# Tracing an antibody interface on a MerR-type domain

Target sequence: MEKVYLTVNEASKKTSVSVHTLRYWEKVFDGILVPLRTKGNQRRYSPKDIEIIFSIKKLLKDDLYSTAGAKKILKKEK

Starting antibody Fv: VH: QVQLQQSGPELVRPGASVKMSCKASGYTDKFDEIHWVKQRPGQALEWIGMIQRLFGEVTLNQKFRGKATLNVDKSSNTAYMQLSSLTSEDSAVYYCARKDDDVYYWGQGTTLTVSS VL: DIQMTQSPASLSASVGETVTITCRASENIDDDLTWYQQKQGKSPQLLVYNTDTLFEGVPSRFSGSGSGTQFSLKINSLQPEDFGGYFCQHDRYTRRTFGGGTKLEVK

The target is an HTH MerR-type domain-containing protein from a candidate division KSB1 bacterium. Numbering is sequential along each chain. Antibody residues are marked VH or VL, and unmarked residues are the target's.

The site includes a helix bearing H20, Y24 and K27, the L64–Y65–S66 loop, and nearby helical lysines such as K61, K72 and K76. VH initially faces Y24, CDR-L3 follows the loop, and CDR-L1 meets K72 and K76.

Every structure and binding verdict here comes from computation, not experiment. Each step mutates the reference, meaning the best design so far.

## 1. VH F55→D, VL D32→S, VL Y93→W

These mutations seem to leave predicted affinity far lower. Originally, VH F55 rests against H20, VL D32 pairs with K72, and VL Y93 lies on Y65. The variant has no reliable placement, so blame cannot be assigned.

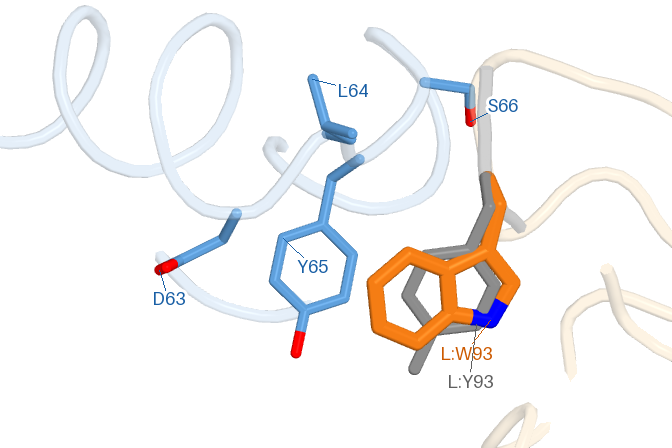
VL Y93→W beside target D63–S66, with the old side chain gray, the new orange and the target blue. Throughout, dashed lines are the polar contacts of just the one model drawn; a bond that most other predictions lack is treated as absent in the text.

## 2. VH F31→H

The predicted consequence for binding is essentially none. Histidine lies against Y24 and K27 as phenylalanine does, suggesting that either flat ring serves. The reference keeps phenylalanine.

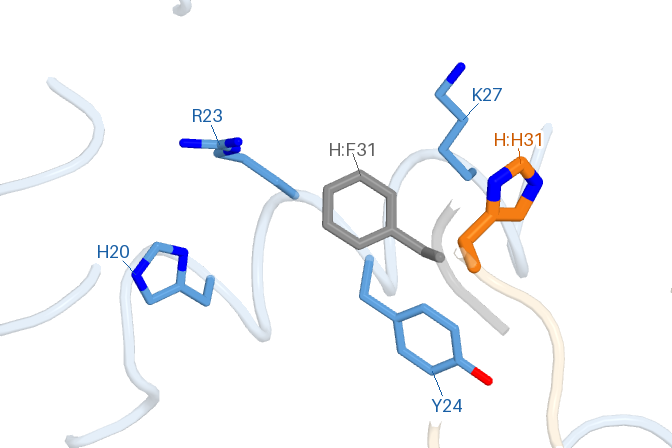
VH F31→H near target H20, Y24 and K27.

## 3. VH E33→K, VH F55→P

Relative to the reference, this pair strongly disfavors the modelled complex, which has no dependable geometry. Lysine reverses the charge of a hydrogen-bond partner of Y24, while proline could distort CDR-H2 beside H20. Either might be responsible.

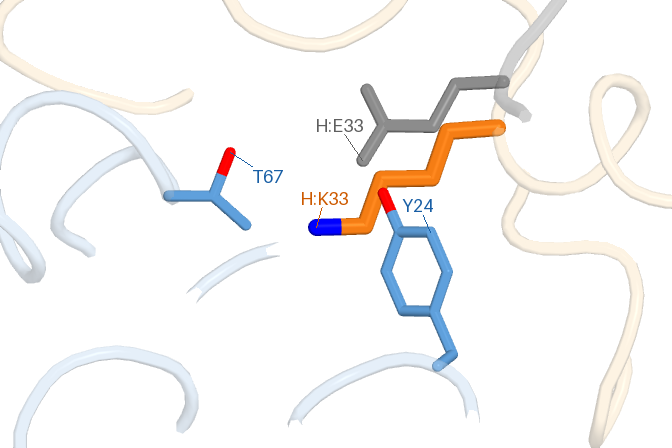
VH E33→K near target Y24 and T67.

## 4. VH E33→L, VL D32→Q, VL D91→Q

Expected affinity falls steeply, and the placement is uncertain. The replaced residues bond to Y24, K72 and S66, respectively. Removing so much negative charge may suit this lysine-rich surface poorly.

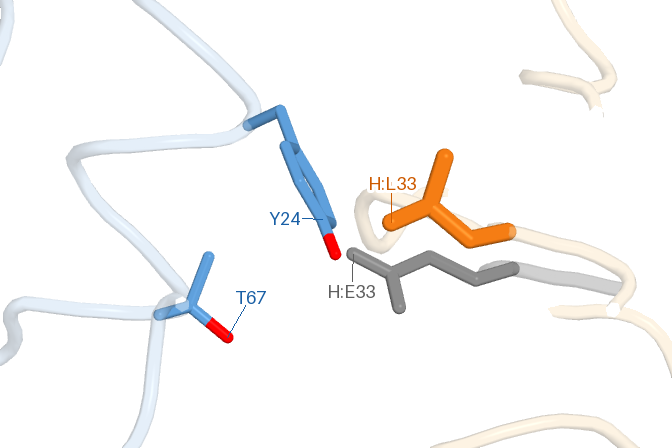
VH E33→L overlaid on the earlier pose, near target Y24 and T67.

## 5. VL D91→S, VL R92→T

The computed consequence is a large loss, with no settled binding mode. Both original residues hydrogen-bond to S66, and VL R92 also leans on Y65. Shorter side chains may support this stretch of CDR-L3 less well.

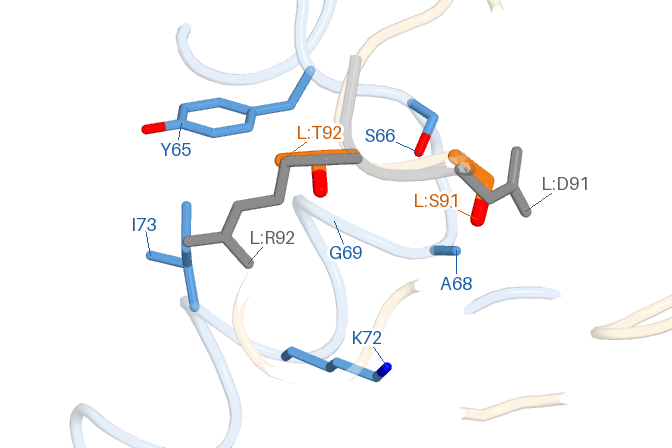
VL R92→T and VL D91→S overlaid on the earlier pose, near target Y65, S66 and K72.

## 6. VH D32→Y, VH E57→V, VH D100→Y

Against the reference, these mutations strongly disfavor predicted binding and leave the pose unresolved. Valine cannot keep the salt bridge from VH E57 to K61. Neither aspartate touches the target consistently, though tyrosines could reshape their loops.

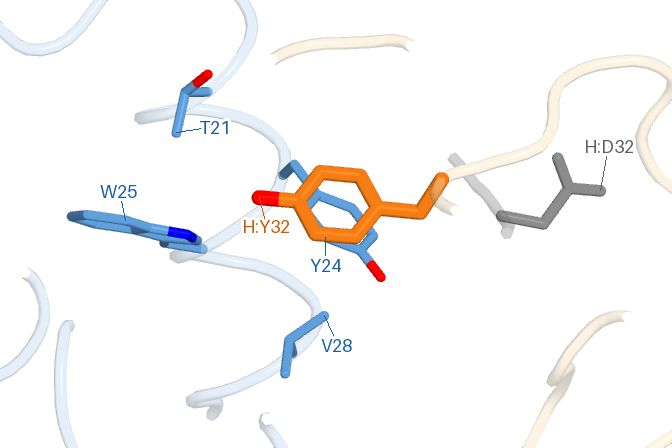
VH D32→Y overlaid on the earlier pose, near target Y24, W25 and V28.

## 7. VL D31→Y, VL Y93→H

It would seem that modelled affinity ends up far lower. Tyrosine gives up the charge pairing of VL D31 with K72, and histidine offers Y65 a smaller ring. Without a trustworthy pose, the causes remain speculative.

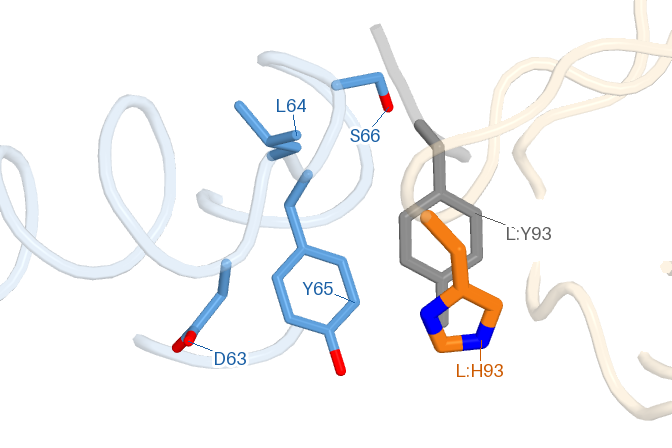
VL Y93→H beside target D63–S66.

## 8. VL R92→L

This mutation alone brings a large predicted loss and an uncertain placement. Arginine lies against Y65 while its backbone bonds to S66. Leucine has the same backbone atoms, so the long, charged side chain probably helps hold that arrangement.

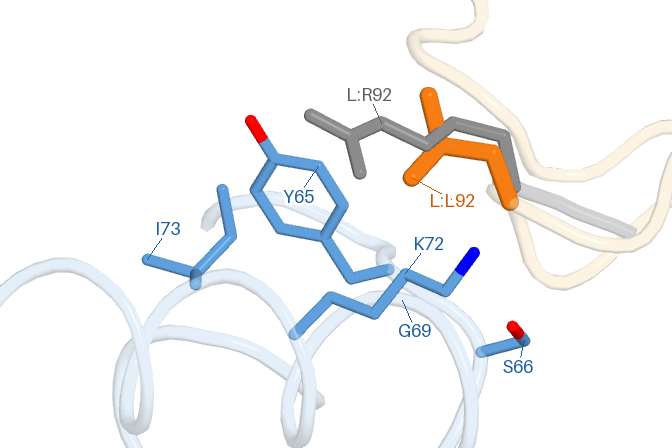
VL R92→L near target Y65, S66 and I73.

## 9. VH D32→Y, VL D32→G, VL Y93→N

Complex formation is predicted to suffer greatly, and no convincing pose emerges. The VL mutations remove a salt bridge to K72 and a ring against Y65, while VH gains bulk where it had no steady contact. Their effects cannot be separated.

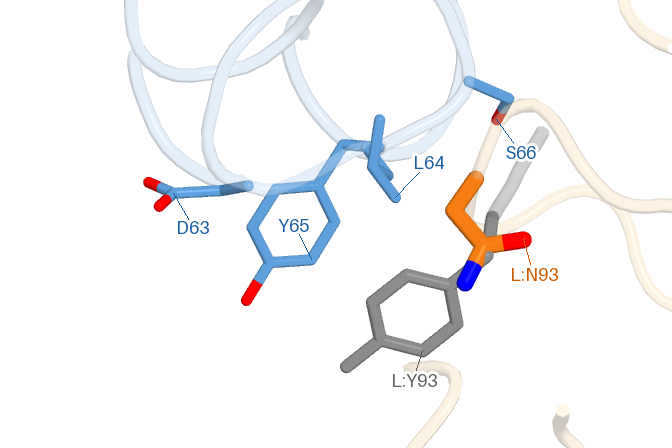
VL Y93→N overlaid on the earlier pose, beside target D63–S66.

## 10. VH F31→L, VL R92→L

Expected affinity appears lower, again without a reliable pose. The ring against Y24 and K27 goes, as does the arginine against Y65. The contacts do not explain why this drop is milder than in step 8.

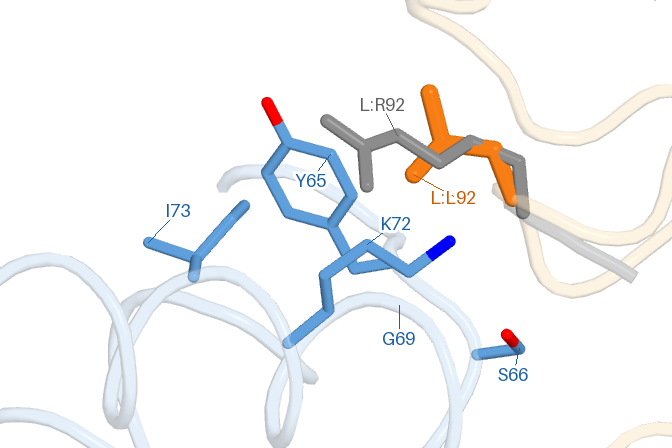
VL R92→L near target Y65, S66 and I73.

## 11. VL D31→W, VL R92→M

The modelled consequence is a large loss, with the placement in doubt. Tryptophan cannot form a salt bridge with K72. Methionine is long enough to suggest arginine's reach toward Y65 but lacks its charged tip, which may matter.

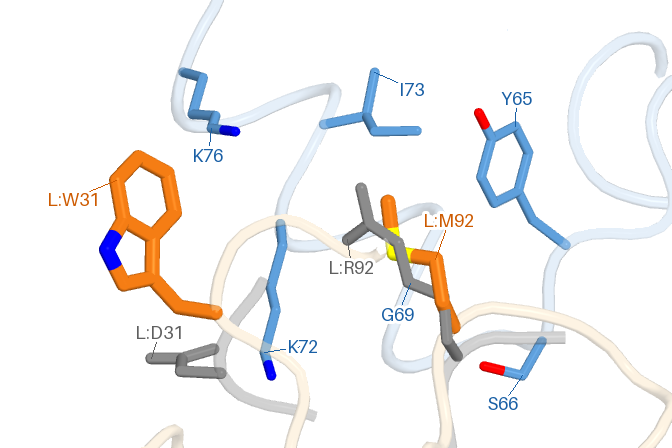
VL R92→M and VL D31→W near target Y65, K72 and K76.

## 12. VH K99→R, VL D32→H

Relative to the reference, predicted binding is strongly disfavored and the geometry is unclear. VH K99 hydrogen-bonds to T67, and VL D32 pairs with K72. Both replacements are bulkier and might crowd the interface.

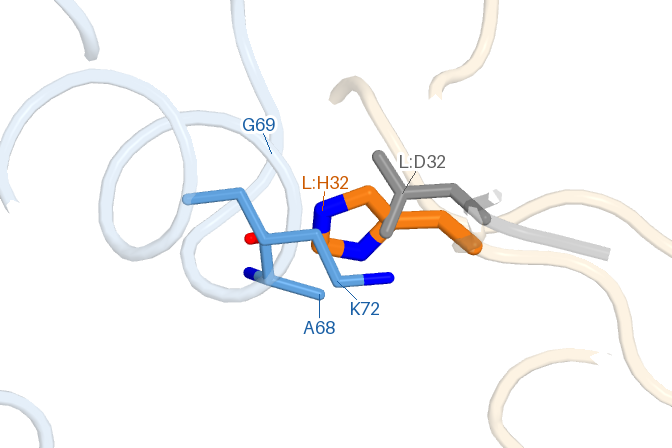
VL D32→H overlaid on the earlier pose, near target A68, G69 and K72.

## 13. VH F55→I, VL Y93→R

This pair seems to leave predicted affinity higher and becomes the reference. Isoleucine keeps the H20 contact and adds Y24. Arginine still lies along Y65 and also hydrogen-bonds to the D63 backbone, plausibly through its long reach. Either mutation, or both, could supply the gain.

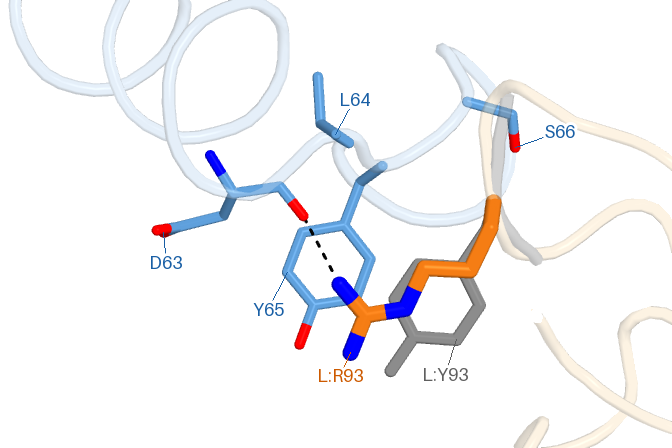
VL Y93→R beside target D63–S66.

## 14. VL T94→I

The computed consequence is a gain, and isoleucine is carried forward. Threonine's side-chain hydrogen bonds to the L64 and Y65 backbone disappear, but the main-chain bond to L64 survives. Isoleucine now nestles against L64, suggesting that hydrophobic contact is worth more here.

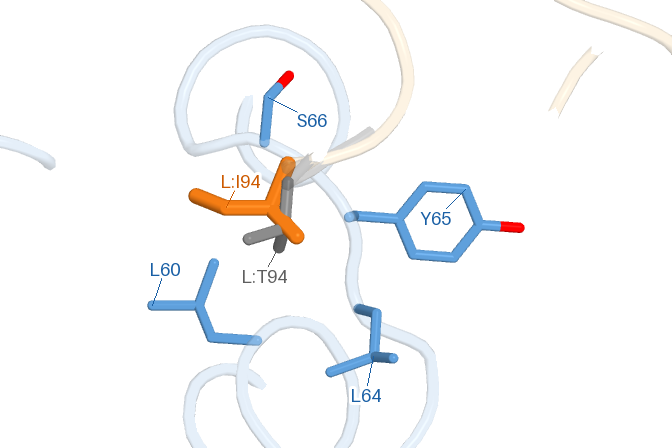
VL T94→I near target L60, L64 and Y65.

## 15. VL D32→S

Relative to the reference, modelled binding is about unchanged, so aspartate stays. Serine replaces the salt bridge and packing against K72 with a hydrogen bond. Charge seems dispensable here, perhaps because VL D31 neighbors it and also faces K72.

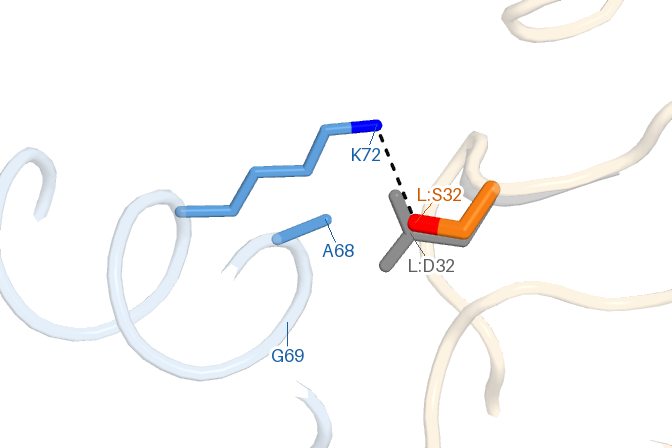
VL D32→S near target A68, G69 and K72.

## 16. VL D91→E, VL R93→L, VL R96→K

Predicted affinity comes out far lower. The S66 contacts at VL 91 and VL 96 persist, the latter still faint. Leucine keeps Y65 but loses the D63 backbone bond, and VL R92 loses contact with I73. These losses may contribute, though no mutation is isolated.

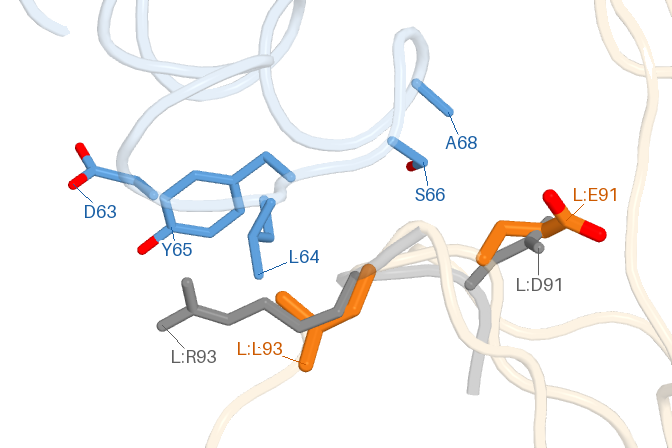
VL R93→L and VL D91→E near target D63, Y65 and S66.

## 17. VH L54→A, VL D32→S, VL F55→A

The expected consequence is a gain, and all three enter the reference. VH L54 only grazes H20 and Y24, whereas alanine rests on Y24 and bonds to H20 through its backbone, perhaps by allowing a closer approach. VH E33 gains a hydrogen bond to T67.

VL S32 bonds to K72, as in the neutral step 15, and VL 55 has no steady contact before or after. VH A54 is a plausible contributor, but is not tested alone.

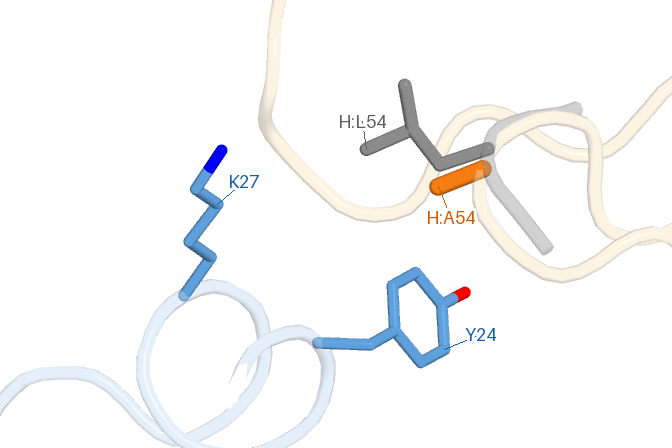
VH L54→A near target Y24 and K27.

## 18. VL S32→N, VL R93→S

Relative to the reference, this pair disfavors predicted binding and is not kept. Asparagine merely brushes A68, G69 and K72, and both VL 32 and VL N50 lose their K72 hydrogen bonds. Serine at VL 93 seems too short to reach D63 or cover Y65.

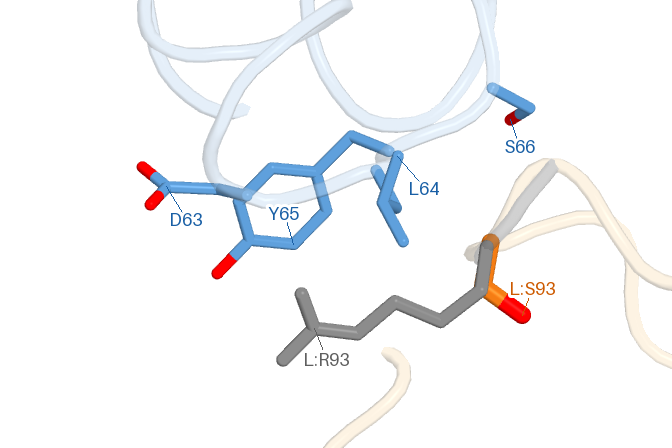
VL R93→S beside target D63–S66.

## What the target wants

The best design is the reference from step 17: VH: QVQLQQSGPELVRPGASVKMSCKASGYTDKFDEIHWVKQRPGQALEWIGMIQRAIGEVTLNQKFRGKATLNVDKSSNTAYMQLSSLTSEDSAVYYCARKDDDVYYWGQGTTLTVSS VL: DIQMTQSPASLSASVGETVTITCRASENIDDSLTWYQQKQGKSPQLLVYNTDTLAEGVPSRFSGSGSGTQFSLKINSLQPEDFGGYFCQHDRRIRRTFGGGTKLEVK

It carries VH L54→A and F55→I, with VL D32→S, F55→A, Y93→R and T94→I. Its interface is modelled with confidence, and its predicted binding is far better than the starting design's.

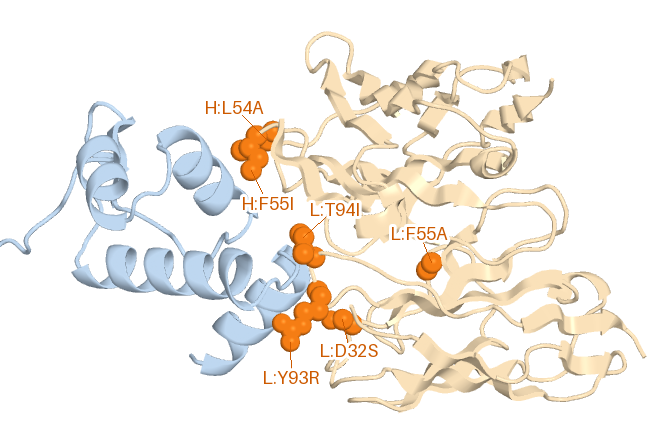
The final complex, with the target pale blue, the antibody pale orange and mutated side chains as orange spheres.

Along the L64–S66 loop, the predictions favor CDR-L3 backbone hydrogen bonds, including those from VL D91 and R92 to S66. They favor arginine at VL 92 against Y65 and I73, arginine at VL 93 reaching D63, and hydrophobic isoleucine at VL 94 against L64.

Around H20 and Y24, they favor a ring at VH 31, a small residue at VH 54 and a branched hydrophobic one at VH 55. VH Q52 and E33 add hydrogen bonds to Y24 and T67.

The lysines meet acidic partners: VH E57 for K61, VL D31 for K72 and VL D30 for K76. VL N50 also bonds to K72, and VL 32 accepts aspartate or serine.

The clearest predicted warning is against replacing VL R92. Removing several acidic residues together, or putting aromatics at VL 31, also looks unfavorable, although that evidence comes only from combined mutations.